# Mutating a nanobody against a bacterial bAvd-like protein

The starting design is a 117-residue nanobody set against a helical face of a bacterial bAvd-like domain-containing protein. Structures and changes in binding all come from a computer model that assesses predicted interfaces; none is measured.

Target: MIKRWRLSLGTSIEKSILTLLEQIIMAKNAPKPMKAAFLLKASGTLEVLILKIRLLLEKKLVNETRVFQLQSQTQEIGRMLGGWLKSSQSQ

Starting nanobody: QVQLQESGGGLVQAGGSLRLSCKASGILVSIVNTTWYRQAPGKERELVALITMFGLANTVDSVKGRFTISRDNVQNTVYLEMNNLKPEDTAVYYCNALRIRTLEDYWGQGTQVTVSS

Numbering runs sequentially along each chain rather than by an antibody scheme. The nanobody's CDR3 loop lies across the target from Leu39 and Ser43 to Gly78 and Leu85, forming salt bridges with target Glu47 and Arg79. CDR2 covers target Ile50, Leu51 and Leu57, while CDR1 reaches target Gln75. The framework rests against target Phe68 and makes polar contacts with target Glu64 and Thr65.

Each trial mutates the best nanobody so far, called the incumbent, and is compared with it.

## Trial 1

The pair p.Thr35Asn/p.Leu50Met is expected to reduce affinity sharply, and the variant cannot be placed reliably. In the incumbent, Thr35 of CDR1 lies against target Gln75, and Leu50 of CDR2 against target Phe68 and Gln71. Both replacements give up a compact, branched shape that may suit this surface, though either could be responsible. The starting design stays.

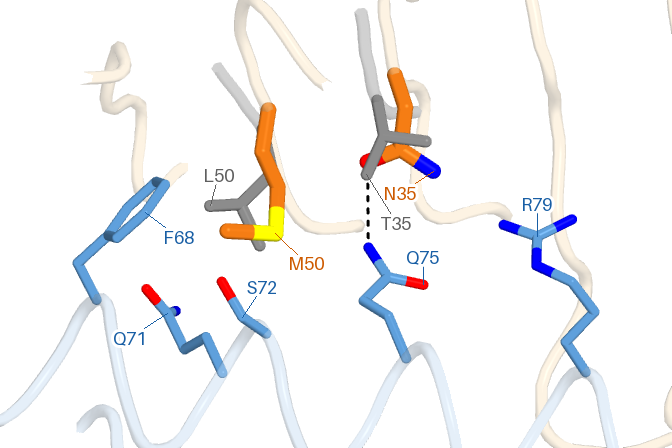
p.Thr35Asn/p.Leu50Met near target Phe68, Gln71 and Gln75, with old side chains gray, new ones orange and target residues blue. Only one of the repeated predictions is pictured each time, with dashes for its possible hydrogen bonds; the discussion ignores those that don't recur across predictions.

## Trial 2

With p.Met53Glu/p.Phe54Tyr in CDR2, the modelled interface improves. Phe54 touched target Ile50 and Leu51; tyrosine keeps the Leu51 contact and adds a hydrogen bond to target Glu47. Glu53 replaces methionine's contact with that same glutamate by a close approach of like charges. The new hydrogen bond plausibly outweighs the repulsion, although neither mutation is tested alone. Elsewhere, binder Asp105 gains packing with target Arg79, and binder Thr52 leaves target Ile50. This variant becomes the incumbent.

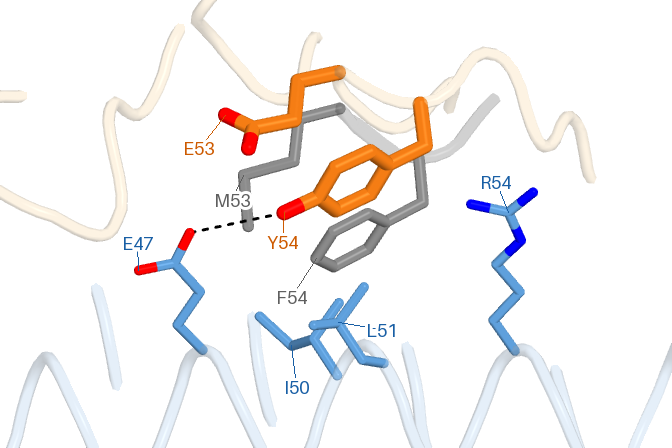
p.Met53Glu/p.Phe54Tyr beside target Glu47, Ile50 and Leu51.

## Trial 3

The p.Glu53Thr/p.Leu98Glu variant is predicted to bind far more weakly, with no dependable docking. Threonine removes the negative charge near target Glu47, which should be harmless. Suspicion therefore falls on CDR3, where Leu98 fits against target Gln75 and Gly78 and a carboxylate could be costly to bury. Neither mutation is kept.

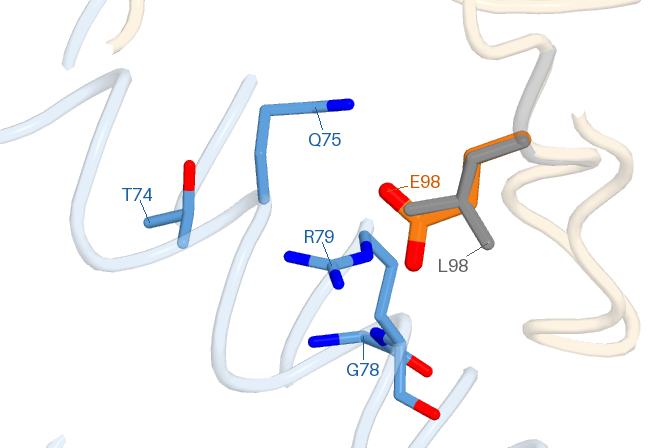
p.Leu98Glu superposed on the incumbent's pose, near target Gln75, Gly78 and Arg79.

## Trial 4

Predicted affinity is much lower for p.Asn33Phe/p.Thr59Arg, and its orientation is uncertain. Asn33 in CDR1 hydrogen-bonds to target Gln75, which a phenyl ring cannot do. Thr59 in CDR2 only grazes target Phe68, so the lost polar contact is the readier explanation, though the bulky arginine may contribute. The incumbent stands.

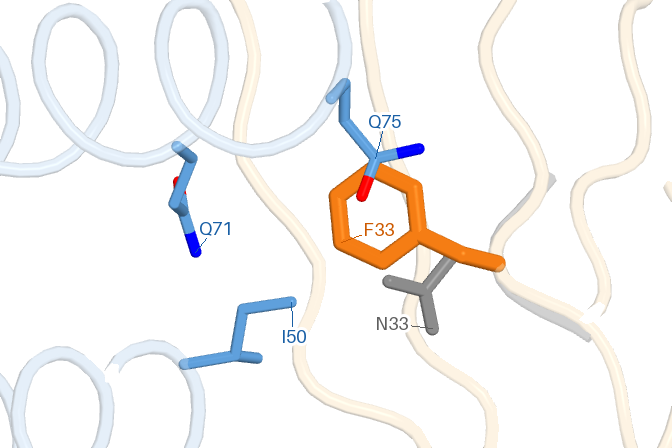
p.Asn33Phe overlaid on the incumbent's pose, with target Ile50, Gln71 and Gln75.

## Trial 5

Under p.Leu98Val/p.Leu103Tyr, the modelled interface deteriorates severely and no convincing complex emerges. The incumbent's Leu103, in CDR3, sits among target Ser43, Leu81, Gly82 and Leu85. Tyrosine may be too large there, while valine may be too short to reproduce Leu98's reach to target Gln75 and Gly78. Both leucines stay.

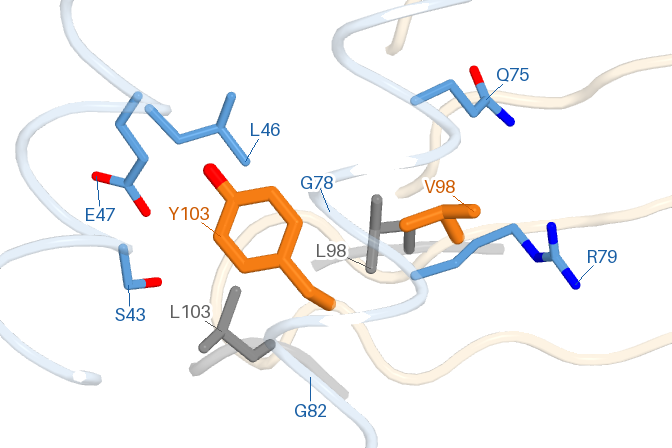
p.Leu98Val/p.Leu103Tyr near target Ser43, Gln75, Gly78 and Gly82.

## Trial 6

Combining p.Tyr54Lys/p.Leu103Ser is expected to reduce affinity greatly, leaving the binding mode unresolved. Lysine could in principle pair with target Glu47, but it lacks the ring that Tyr54 lays against target Leu51. Serine supplies little of the nonpolar surface that Leu103 presents to target Leu81 and Leu85. The pair is discarded.

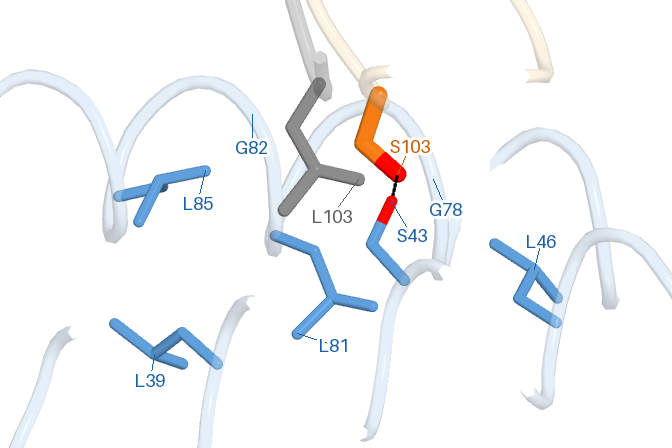
p.Leu103Ser with target Ser43, Leu81, Gly82 and Leu85.

## Trial 7

The p.Asn33Gln/p.Ile100Leu variant is predicted to bind more tightly. Gln33 preserves the hydrogen bond to target Gln75, and Leu100 in CDR3 preserves isoleucine's contacts with target Leu46, Glu47 and Ile50.

The larger change is nearby: binder Thr35, Tyr37 and Asn96 now also hydrogen-bond to target Gln75, whose amide can both donate and accept. This network probably compensates for the packing that binder Thr35 and Leu98 lose with that residue, and for the lost backbone hydrogen bond between binder Arg101 and target Ser43. The mutations share the credit and enter the incumbent together.

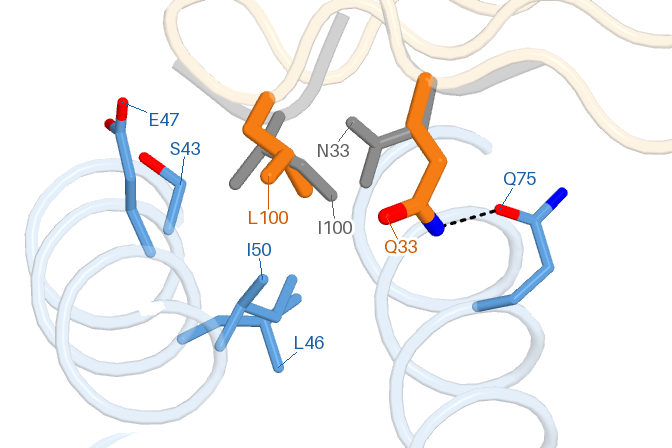
p.Asn33Gln/p.Ile100Leu with target Leu46, Glu47, Ile50 and Gln75.

## Trial 8

For p.Leu103Thr/p.Asp105Trp, predicted affinity is far lower and the placement is untrustworthy. Threonine is smaller and more polar than the leucine facing target Leu81 and Leu85. Further along CDR3, tryptophan cannot replace Asp105's salt bridge to target Arg79. Either loss could explain the result, and the incumbent is unchanged.

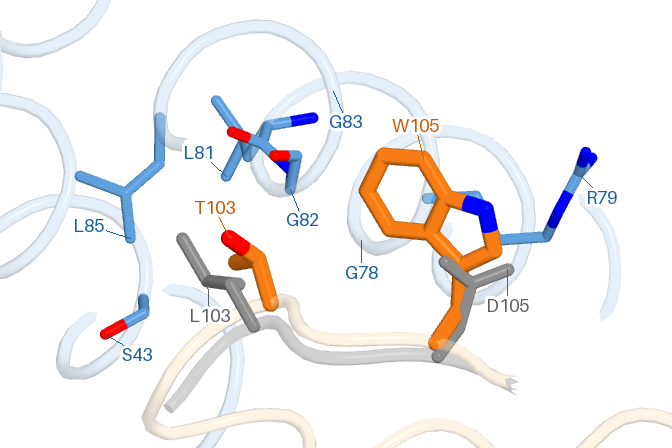
p.Leu103Thr/p.Asp105Trp mapped onto the incumbent's pose, near target Arg79, Leu81 and Leu85.

## Trial 9

The modelled interface deteriorates markedly with p.Leu50Met/p.Leu100Met, and no reliable arrangement is found. Leu50 now contacts target Gln71, while Leu100 meets target Leu46, Glu47 and Ile50. Methionine is also hydrophobic, so the old contacts do not readily explain so large a drop. Its recurrence at position 50, as in trial 1, hints that branching matters there. The pair is dropped.

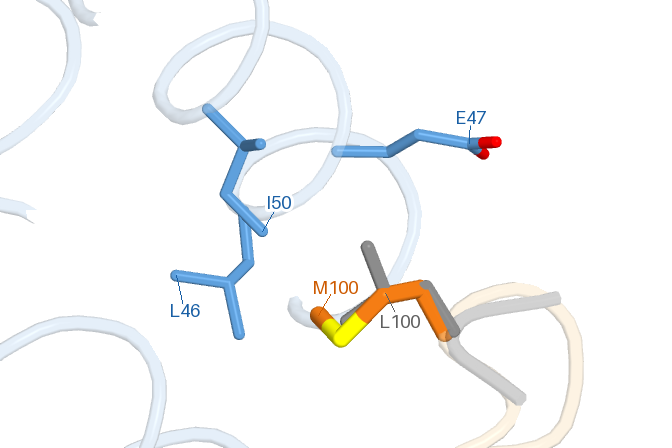
p.Leu100Met beside target Leu46, Glu47 and Ile50.

## Trial 10

The mutations p.Gln33Ser/p.Asn96Gln are expected to reduce affinity steeply, with the complex left in doubt. Gln33 and the CDR3 residue Asn96 both hydrogen-bond to target Gln75. The replacements remain polar, but one is shorter and the other longer, which suggests that the network depends on reach as well as chemistry. The incumbent remains.

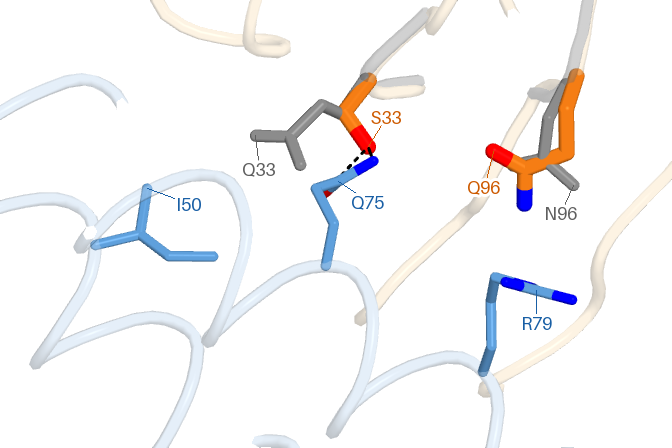
p.Gln33Ser/p.Asn96Gln near target Ile50, Gln75 and Arg79.

## Trial 11

With p.Leu98Arg/p.Leu103Phe, the nanobody is predicted to bind much more weakly and finds no credible position. Leu98 lies over target Gly78, and Leu103 touches target Gly82. Glycines let side chains approach a helix closely, and a long cation or rigid ring may fit such spots poorly. Arginine would also add positive charge near target Arg79. Neither is adopted.

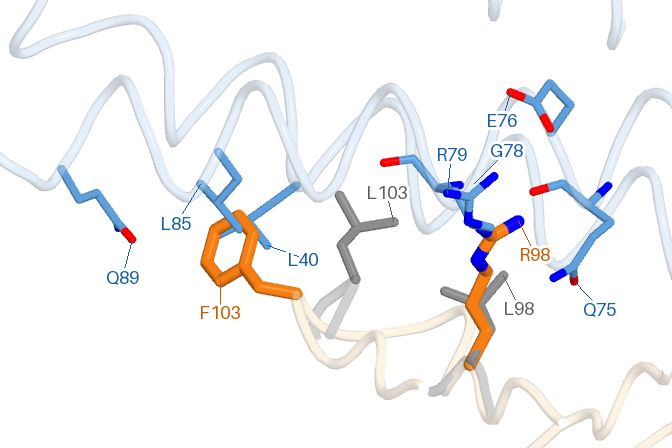
p.Leu98Arg/p.Leu103Phe superposed on the incumbent's pose, with target Gly78, Arg79 and Leu85.

## Trial 12

Predicted affinity is essentially unchanged by p.Glu53Asp/p.Thr59Asp. The shorter Asp53 no longer crowds target Glu47 but finds no steady partner, and Asp59, like threonine, only brushes target Phe68.

Other changes appear to cancel out. Binder Tyr37 and Leu47 gain contact with target Glu76, and binder Leu50 with target Phe68. Meanwhile, binder Thr35 loses its hydrogen bond to target Gln75, and binder Leu100 leaves target Leu46 and Glu47. The incumbent is retained.

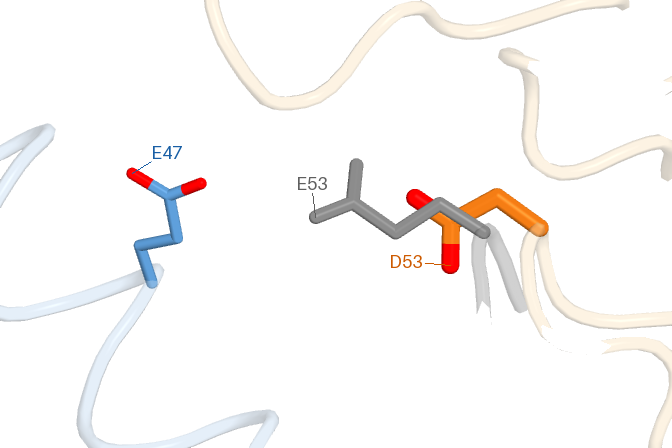
p.Glu53Asp beside target Glu47.

## Trial 13

A much lower affinity is predicted for p.Leu56Ser/p.Leu103Thr, whose docking is unreliable. Leu56 in CDR2 rests on target Arg54 and Leu57, and Leu103 reaches target Leu81 and Leu85. Small hydroxyl-bearing side chains probably leave these separate patches poorly covered. Both mutations are set aside.

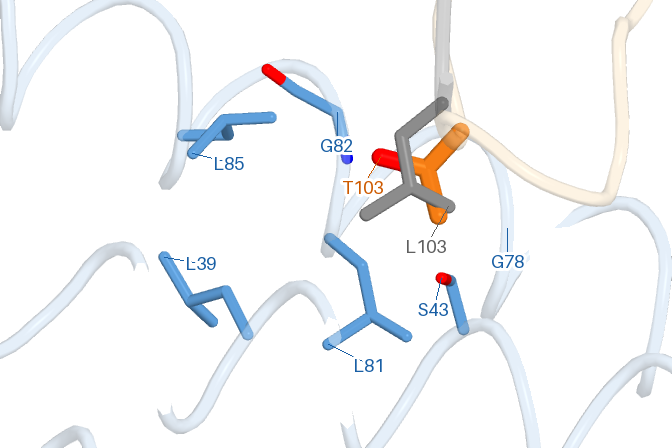
p.Leu103Thr overlaid on the incumbent's pose, among target Ser43, Leu81, Gly82 and Leu85.

## Trial 14

Introducing p.Asn58Asp/p.Leu98Pro is expected to reduce affinity drastically, and no clear binding mode results. Asn58 in CDR2 touches target Phe68 and hydrogen-bonds to target Gln71 and the backbone of target Glu64. Aspartate lacks its donor group and brings negative charge toward that glutamate. Proline may distort CDR3 as well as losing leucine's contact with target Gly78. The incumbent holds.

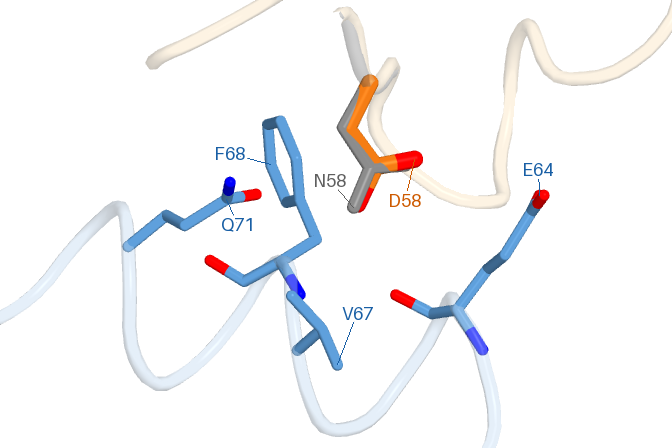
p.Asn58Asp placed on the incumbent's pose, near target Glu64, Phe68 and Gln71.

## Trial 15

The modelled interface deteriorates badly with p.Leu50Ser/p.Leu103Ile, and the pose is doubtful. Serine removes most of the bulk that Leu50 sets against target Gln71. Isoleucine matches leucine's size but branches nearer the backbone, possibly altering the fit beside target Gly82 and Leu85. The serine alone could account for the drop, however. Neither is carried forward.

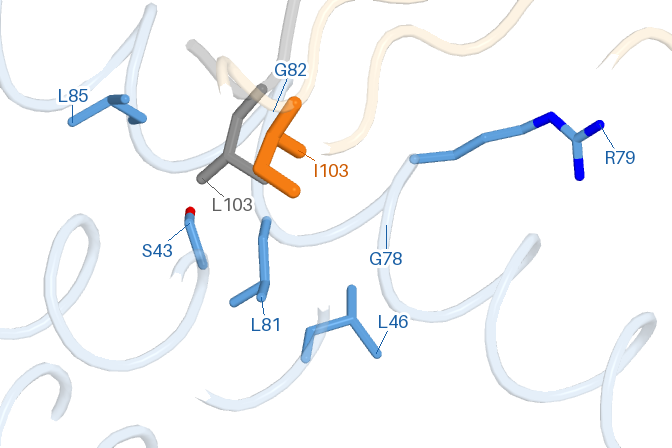
p.Leu103Ile with target Ser43, Leu81, Gly82 and Leu85.

## Trial 16

The pair p.Tyr54Thr/p.Asn58Ser leaves predicted affinity about the same. Tyr54, which in this incumbent lies against target Leu51 and Arg54, gives way to a threonine that hydrogen-bonds to that arginine. Ser58 keeps the contact with target Phe68 and the hydrogen bond to target Gln71, but loses the bond to the target Glu64 backbone. Neither the ring nor that backbone bond seems indispensable, but without a gain the incumbent stays.

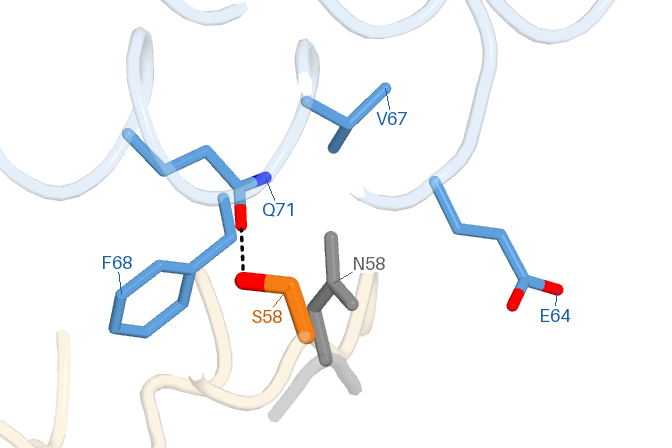
p.Asn58Ser near target Glu64, Phe68 and Gln71.

## Trial 17

Predicted affinity is higher with p.Thr52Asp/p.Glu53Met. In CDR2, Thr52 made only glancing contact with target Gln71, whereas Asp52 lies against target Ile50. The restored Met53 also meets Ile50 and removes the like-charge approach to target Glu47.

Binder Tyr54 gains packing with target Glu47, and binder Thr35 and Leu98 regain it with target Gln75, although binder Leu100 leaves target Ile50. Charge relief alongside Asp59 brought no gain in trial 12, so the added packing probably matters. Both mutations are kept, their shares unresolved.

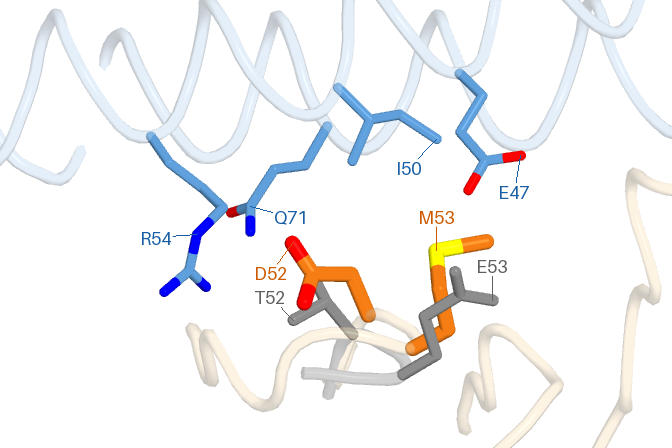
p.Thr52Asp/p.Glu53Met with target Glu47, Ile50 and Gln71.

## The final design

The best design overall comes from trial 17 and differs from the start by p.Asn33Gln/p.Thr52Asp/p.Phe54Tyr/p.Ile100Leu. It is predicted to bind far more tightly than the starting nanobody, through a confidently modelled interface.

Final nanobody: QVQLQESGGGLVQAGGSLRLSCKASGILVSIVQTTWYRQAPGKERELVALIDMYGLANTVDSVKGRFTISRDNVQNTVYLEMNNLKPEDTAVYYCNALRLRTLEDYWGQGTQVTVSS

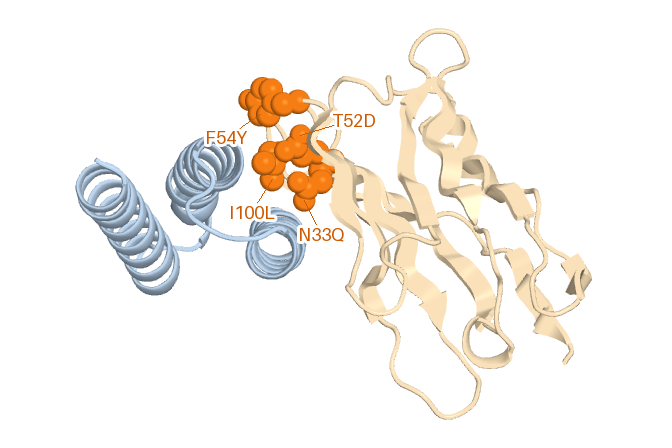
The final complex, with the target pale blue, the nanobody pale orange and side chains that differ from the start as orange spheres.

## What this target wants from a binder

The predictions favor well-placed polar groups around target Gln75, supplied by binder Gln33, Thr35, Tyr37 and Asn96. They also favor leucine at binder positions 50, 98 and 103, facing target Gln71, Gly78 and the Leu81–Leu85 patch respectively. Every variant replacing one of these leucines fares far worse in the model, though always with a second mutation present.

Near target Glu47, Ile50 and Leu51, the preferred combination is binder Asp52, Met53, Tyr54 and Leu100, offering packing and a hydroxyl for the glutamate. Binder Leu56 against target Leu57, and the salt bridges from binder Asp105 to target Arg79 and binder Lys64 to target Glu64, persist and seem worth preserving. Binder positions 54 and 58 accept small hydroxyl-bearing residues together, and positions 53 and 59 accept a pair of aspartates.

The predictions discourage charge or proline at binder position 98, aromatic or small polar residues at 103, and phenylalanine or serine at 33. Even among chemically similar side chains, length and branching appear to matter on this surface.